# Shaping a minibinder for a winged helix protein

Let's begin with a tryptophan, the only one in our target. It sits on a strand, at a site that also takes in helical surface and a loop rich in acidic residues. The target is a winged helix DNA-binding domain-containing protein from Actinomycetota.

Here is its sequence: MSESPRSPGDRSAASDAPAPAFHELIHSPVRLRICGMLRPADEVEFAVLRDILQLKDANLSKNLKLLAEAGLVDLRKEFSPRRNDARKLTWVTLTDAGHAALASHLAALRAIAEGDPLLGP

And here is the 70-residue minibinder we start from: SEEERAEVRRLAEELSREYPEYRSDLESILNSPELFDKAVRKLRGISVLANKKEGIMAFAFVVKAVMAQQ

This is the structural model for those sequences.
Amino acid sequence: MSESPRSPGDRSAASDAPAPAFHELIHSPVRLRICGMLRPADEVEFAVLRDILQLKDANLSKNLKLLAEAGLVDLRKEFSPRRNDARKLTWVTLTDAGHAALASHLAALRAIAEGDPLLGP
Amino acid sequence: SEEERAEVRRLAEELSREYPEYRSDLESILNSPELFDKAVRKLRGISVLANKKEGIMAFAFVVKAVMAQQ
Repeated sequence: MSESPRSPGDRSAASDAPAPAFHELIHSPVRLRICGMLRPADEVEFAVLRDILQLKDANLSKNLKLLAEAGLVDLRKEFSPRRNDARKLTWVTLTDAGHAALASHLAALRAIAEGDPLLGP
Repeated sequence: SEEERAEVRRLAEELSREYPEYRSDLESILNSPELFDKAVRKLRGISVLANKKEGIMAFAFVVKAVMAQQ
């Protein structure tokens, strides 16, 4: 019985396990934490994401834009006709591509940490 | 709502059981109506799939956010 992602030919997990691949865009302290938060969620509202990461709006917005331009996250605007400050909400989702990229990046980091040949840049 | 509060209590019990390092923060949240309400509101800003492990991990993020704002 094997659960190792280091064995691409392992039939028990090969088709479900992502091939290790280092993703420079995800390998940032902030962007890795963003992806990590989004991974277990369907979507997370911008203010919640900002609060959890303890970031200023501009910093979070800049990093989400980078991830969105790479196709790794999607931003969905929700319009509210309320008269207070809840008029617009931004919901953040890790896309299918983002899930795959994060999984392959984590597999690469795991391989590096376990002494496998480096999958560096 | 009462359903949301029950969910927070359920997740707190599970998180405390599986990750003992969160017990102090969880005690603070469960014993403070203000912190408890903050946890409910933040969890509402996270939509999770019905996977138990993923729900626990999403809630752990909520706990850290609530405590960081103290």

Nothing here has been assayed; every structure and every effect on binding is a model's prediction. At each step a script makes a change to the best design so far, which I'll call the reference. Our initial reference is the starting design, which the model cannot place on the target with any confidence.

## Step 1: K42H

Should K42H be adopted, the target is predicted to be held more tightly. With lysine at this position in its third helix, the binder has no convincing placement; with histidine, it settles, and the ring rests against target Val48. A compact, mostly neutral ring plausibly suits a valine better than a long, charged chain does. We carry this change forward.

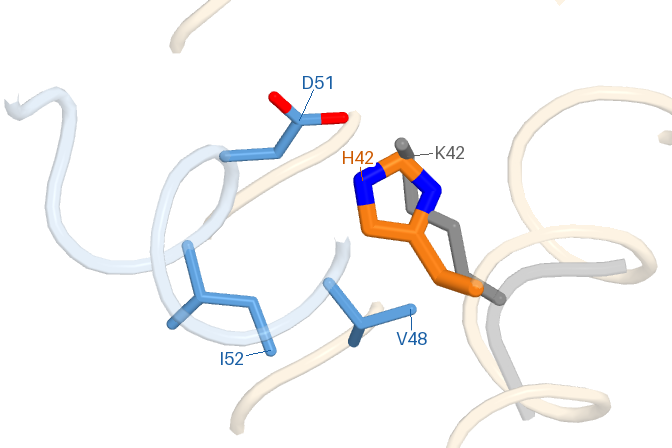
Here is K42H, with the old side chain in gray, the new one in orange, and target Val48, Asp51 and Ile52 in blue. Dashes in these pictures mark polar contacts in a single prediction; the discussion ignores those that don't recur across predictions.

## Step 2: E54I

Predicted affinity following E54I turns out far lower. Glu54, in the binder's fourth helix, lies against target Pro40. Isoleucine might seem a natural partner for a proline ring, yet the model loses track of where the binder belongs. Perhaps this position is partly exposed to water and needs a polar tip. We keep the glutamate.

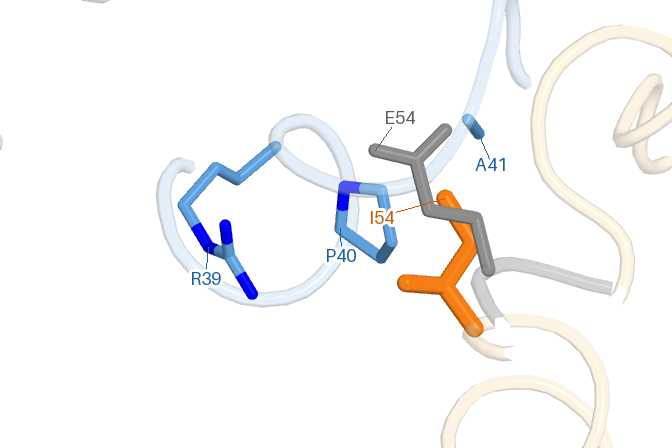
E54I appears beside target Arg39, Pro40 and Ala41.

## Step 3: G45A

According to the prediction, G45A makes the binder much worse at holding the target. Gly45, at the end of the binder's third helix, forms a hydrogen bond with target Glu45, backbone to backbone. With alanine, no reliable complex emerges. I infer that the main chains approach too closely to admit even a methyl group. The reference stands.

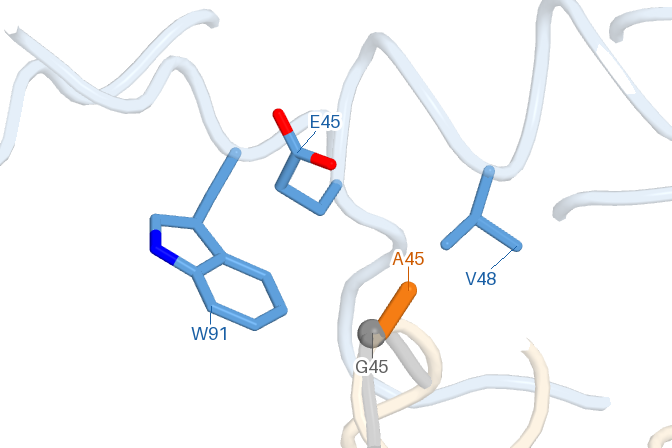
The G45A variant is laid onto the reference pose, with target Glu45, Val48 and Trp91.

## Step 4: H42S

Per the model, H42S probably impairs recognition of the target severely. The binder's His42 leans on target Val48, whereas the serine variant finds no dependable seat. Serine is short and polar, so it presumably offers too little surface to cover that valine. The reference keeps its histidine.

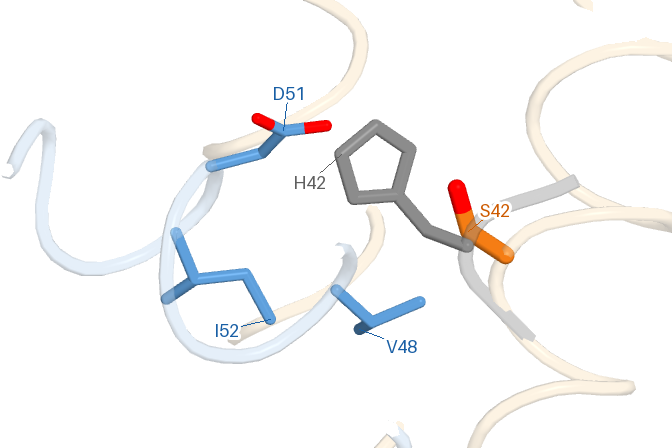
We see H42S with target Val48, Asp51 and Ile52.

## Step 5: R41V

Should R41V be adopted, we expect the target to be held about equally tightly. Arg41, in the binder's third helix, only grazes target Val48, and valine makes no lasting contact at all. Next door, binder His42 gains a hydrogen bond to target Asp51, with no clear net benefit. Position 41 looks peripheral, and we don't carry the change forward.

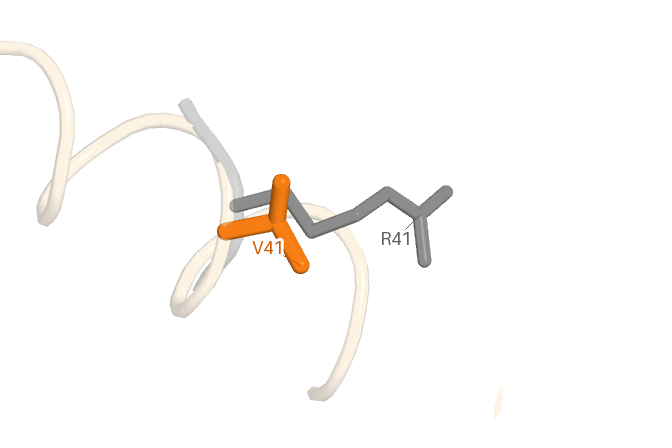
R41V is shown with no target residue near enough to draw.

## Step 6: G45F

Computed affinity following G45F comes out much lower. Glycine lets the binder's backbone bond to that of target Glu45, but with phenylalanine the whole arrangement becomes uncertain. An aromatic ring can bury plenty of surface if it has somewhere to go; here it more likely forces the chains apart. Glycine stays.

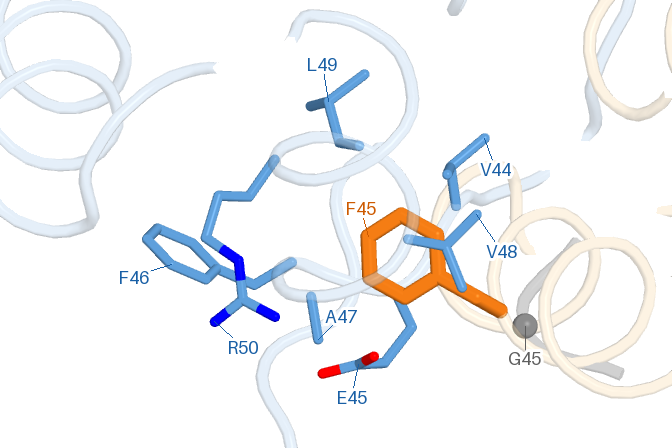
The G45F variant is overlaid on the reference pose, alongside the target stretch from Val44 to Arg50.

## Step 7: G45L

According to the prediction, G45L leaves the binder far less able to hold the target. Again we trade a backbone bond with target Glu45 for a binder the model cannot position. Small, aromatic and branched side chains have now all fared badly. Besides crowding, the end of this helix may require a backbone conformation that only glycine adopts easily. We set the change aside.

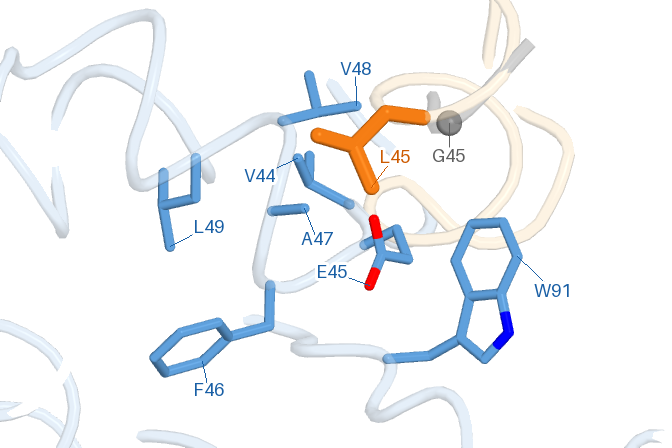
The G45L variant is placed on the reference pose, among target residues including Val44, Glu45, Val48 and Trp91.

## Step 8: A58G

Per the model, A58G probably does great harm to recognition of the target. Ala58, in the binder's fourth helix, merely brushes target Pro40, yet the glycine variant has no trustworthy docking. So light a contact hardly explains the loss. Alanine favors helices and glycine loosens them, so the cause may lie within the binder. We retain alanine.

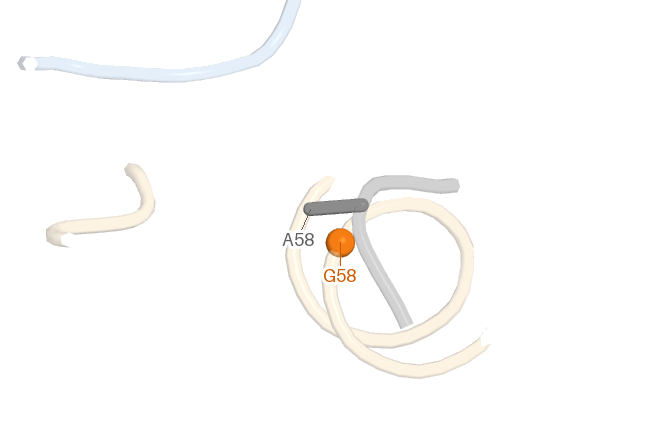
This view shows A58G, with no target residue within drawing distance.

## Step 9: H42L

Should H42L be adopted, the target is expected to be held far more tightly. Where the binder's histidine packs against target Val48, leucine reaches both Val48 and Ile52. Those two lie about a turn apart on a target helix and form a nonpolar patch, which leucine's forked hydrocarbon tip seems well shaped to span. This design becomes the reference.

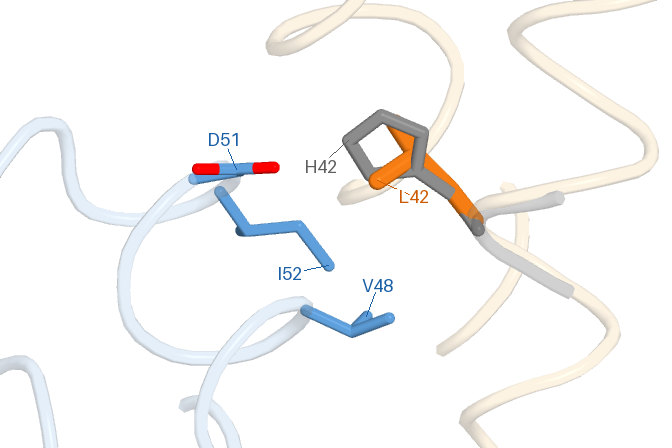
H42L is pictured with target Val48, Asp51 and Ile52.

## Step 10: F61M

Modelled affinity following F61M turns out far lower. From the binder's fourth helix, Phe61 touches target Gly36, Met37 and Ile52, bridging two helical stretches. Methionine keeps only the contact with Met37. A glycine leaves a shallow opening on a helix, and a broad, flat ring likely covers it as a slender chain cannot. Phenylalanine remains.

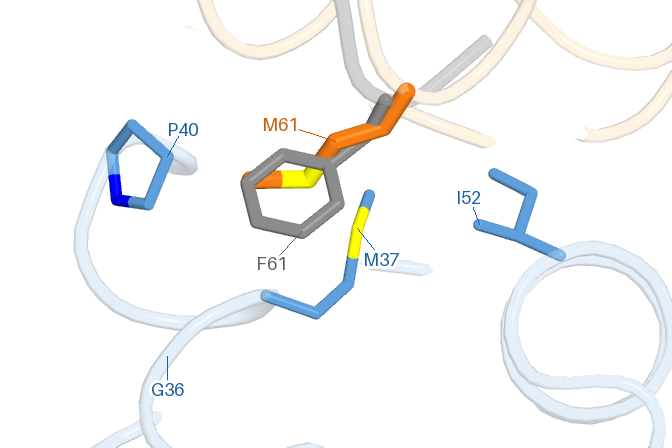
Around F61M we see target Gly36, Met37, Pro40 and Ile52.

## Step 11: L42I

The prediction says L42I makes the binder much worse at gripping the target. Binder Leu42 spans target Val48 and Ile52, but its isomer yields no credible complex. Since both are equally large and similarly greasy, I suspect shape: isoleucine branches right beside the backbone, which puts its bulk elsewhere and suits a helix less well. We stay with leucine.

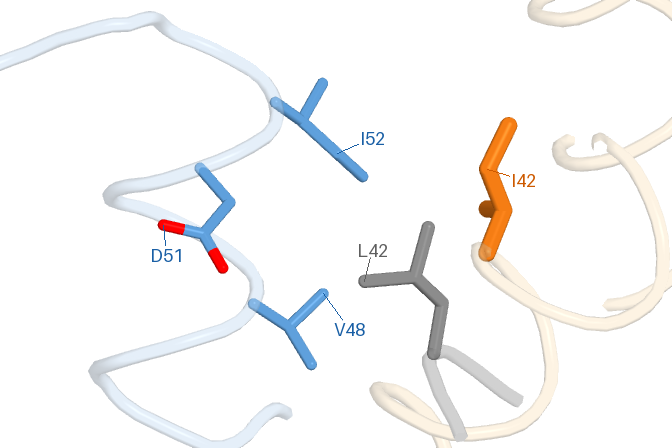
L42I is drawn next to target Val48, Asp51 and Ile52.

## Step 12: A65I

Per the model, A65I probably weakens recognition of the target greatly. Ala65, a turn beyond Phe61 on the binder's fourth helix, nestles against target Ile52. With isoleucine there, the binder's placement is in doubt. The methyl group may already fill the available room, so that extra bulk props the surfaces apart. The reference is unchanged.

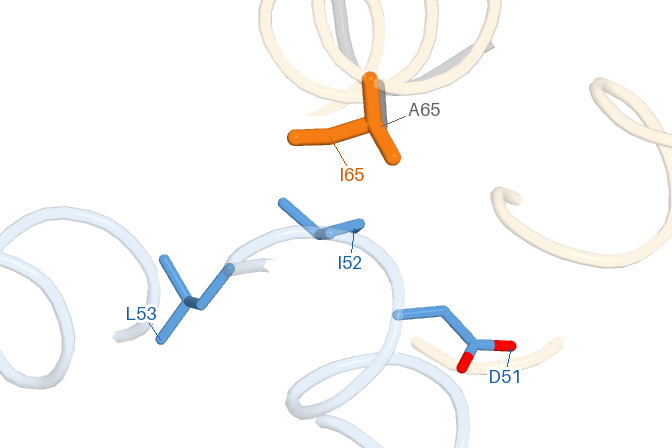
The A65I variant is superimposed on the reference pose, near target Asp51, Ile52 and Leu53.

## Step 13: E54F

Should E54F be adopted, the predicted hold on the target will be far weaker. Phenylalanine rests on target Pro40 just as the binder's glutamate does, so the contacts don't explain the drop. Together with the isoleucine result, it suggests that a bulky, wholly nonpolar side chain is unwelcome here. We discard the change.

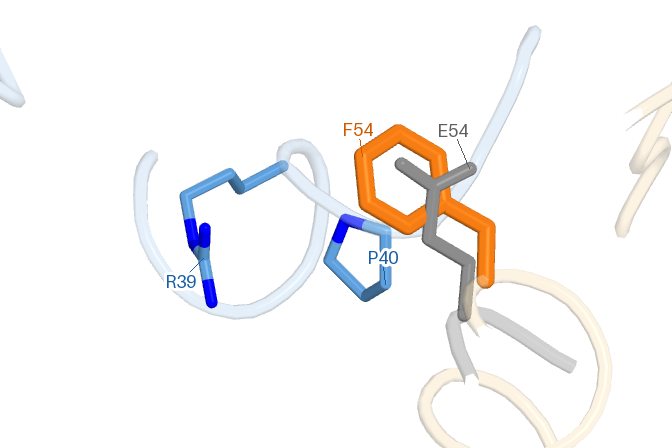
Here E54F is accompanied by target Arg39 and Pro40.

## Step 14: V62R

Predicted affinity following V62R ends up much lower. Val62, in the binder's fourth helix, only skims target Ile52. Arginine forms hydrogen bonds to the backbone of target Ile52 and Leu53 and lies against Leu53, but the binder now sits differently, and the new positive charge is close to target Arg33. Repulsion and the shifted fit may well outweigh the added bonds. We keep valine.

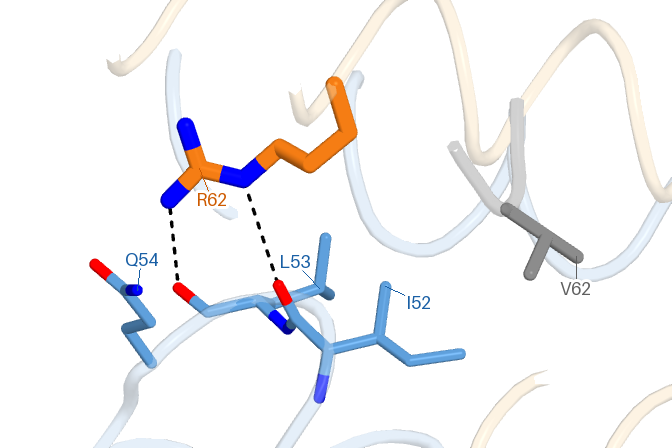
For V62R, the old binder is laid onto the new pose, with target Ile52, Leu53 and Gln54.

## Step 15: F61L

According to the prediction, F61L makes the binder far poorer at holding the target. The binder's ring covers target Gly36, Met37 and Ile52, while leucine leaves the model unsure how the proteins meet. As with methionine, being hydrophobic isn't enough, and the ring's breadth and flatness appear to matter. The reference keeps Phe61.

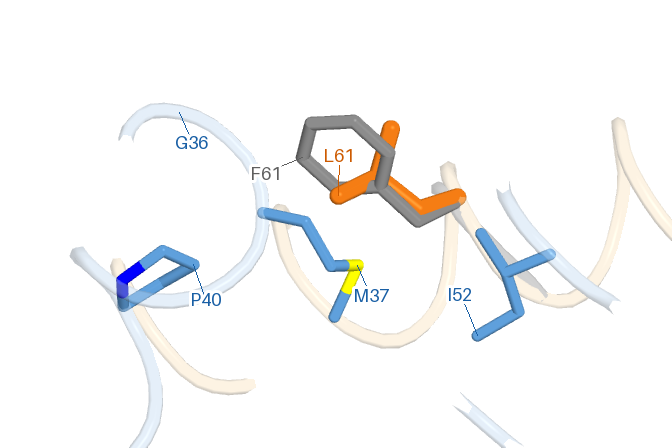
The F61L variant is set on the reference pose, with target Gly36, Met37, Pro40 and Ile52.

## Step 16: G45A

Per the model, G45A, tried now on the reference carrying Leu42, probably impairs recognition severely. Once more, glycine's backbone bond to target Glu45 gives way to an unresolved complex. Better packing a turn away apparently cannot make up for a side chain here, so glycine stays.

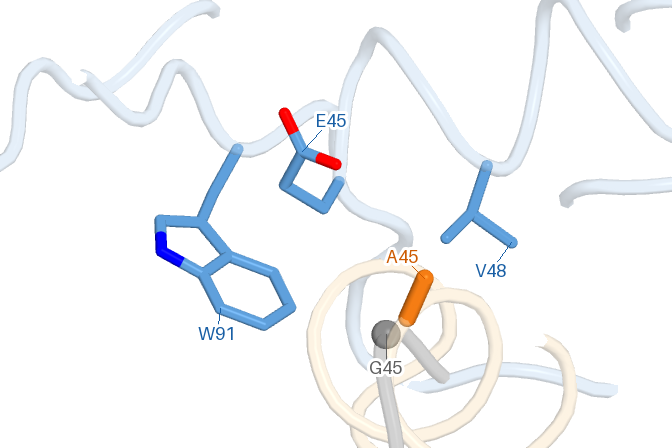
This G45A variant is overlaid on the reference pose, beside target Glu45, Val48 and Trp91.

## Step 17: R44A

Should R44A be adopted, the target is predicted to be held about as tightly as before. Here we meet our tryptophan: Arg44, in the binder's third helix, makes only glancing contact with target Trp91, and alanine does the same. Arginine can stack its charge on an aromatic ring, but seems to gain little that way here. The reference retains Arg44.

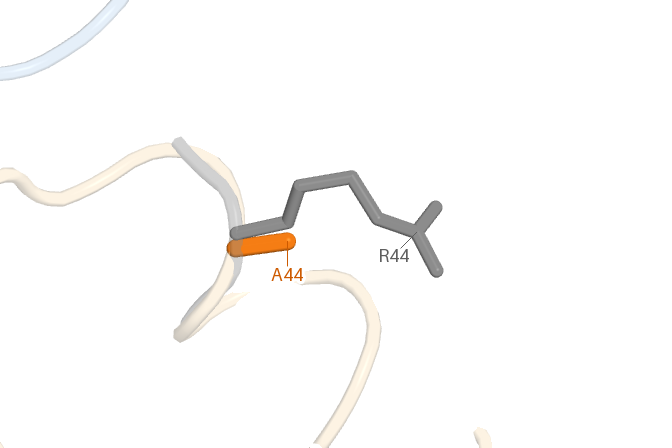
R44A appears without target residues, as none is close enough to draw.

## Step 18: E54N

Computed affinity following E54N turns out higher. The binder's asparagine lies against target Pro40 as glutamate does, so the contacts alone give no reason. Unlike isoleucine and phenylalanine, it keeps the position polar, and it sheds a negative charge that may be unhelpful near the target's acidic loop. Asn54 joins Leu42 in the reference.

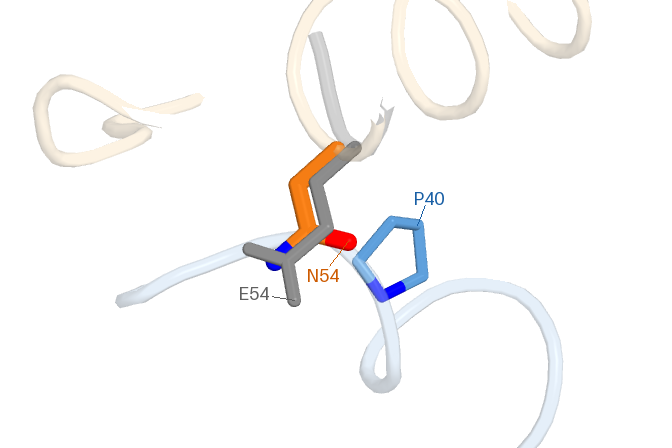
We see E54N together with target Pro40.

## Step 19: L49G

According to the prediction, L49G makes the binder better at holding the target. Leu49, in the loop between the binder's third and fourth helices, presses against target Asp42 and hydrogen-bonds to it through its own backbone. Glycine keeps the bond and gives up the packing, and binder Val48 also loses touch with target Ala41. Lost contacts don't explain a gain; perhaps a more flexible loop makes its backbone bonds with less strain. We adopt the change.

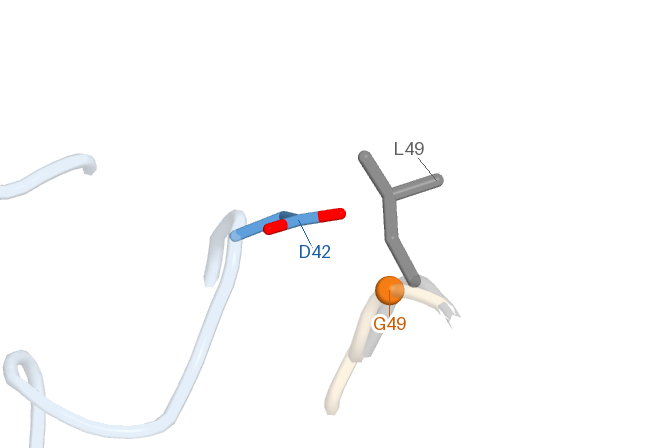
For L49G, the old binder is superimposed on the new pose, with target Asp42.

## The resulting design

The best design overall is K42L+L49G+E54N, with the leucine reached by way of histidine. It is predicted to bind far better than the start, and the model is confident of its interface.

Its sequence is: SEEERAEVRRLAEELSREYPEYRSDLESILNSPELFDKAVRLLRGISVGANKKNGIMAFAFVVKAVMAQQ

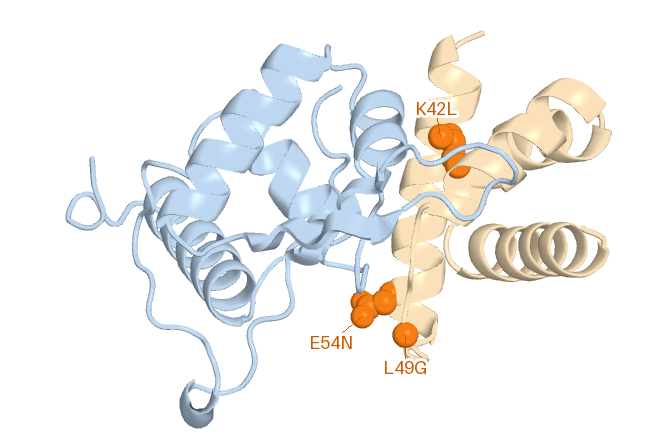
In the whole complex, the target is pale blue and the binder pale orange, with orange spheres for the side chains changed in K42L+L49G+E54N.

## What this target wants

The predictions favor, first, closely fitted nonpolar side chains against the target's helices. That means leucine at binder position 42, across target Val48 and Ile52; phenylalanine at 61, over target Gly36, Met37 and Ile52; and a small alanine at 65, against that same isoleucine.

Second, they favor a backbone that follows the target's acidic loop. Binder Gly45 pairs with the main chain of target Glu45, binder Ser47 with that of target Asp42 and Glu43, and binder Gly49 also bonds to target Asp42. Alongside, binder Ile46 rests on target Val44 and Val48.

Third, they favor covering target Pro40, with the neutral, polar Asn54 and with Met57 of the binder. Binder positions 46, 47 and 57 are never varied, so their roles rest on the modelled structure alone, while positions 41 and 44 each tolerate losing their arginine.

As for what to avoid in the binder, the predictions argue against a side chain at 45, lysine, serine or isoleucine at 42, greasy bulk at 54, glycine at 58, loss of the ring at 61, extra bulk at 65, and arginine at 62, where it comes up against target Arg33.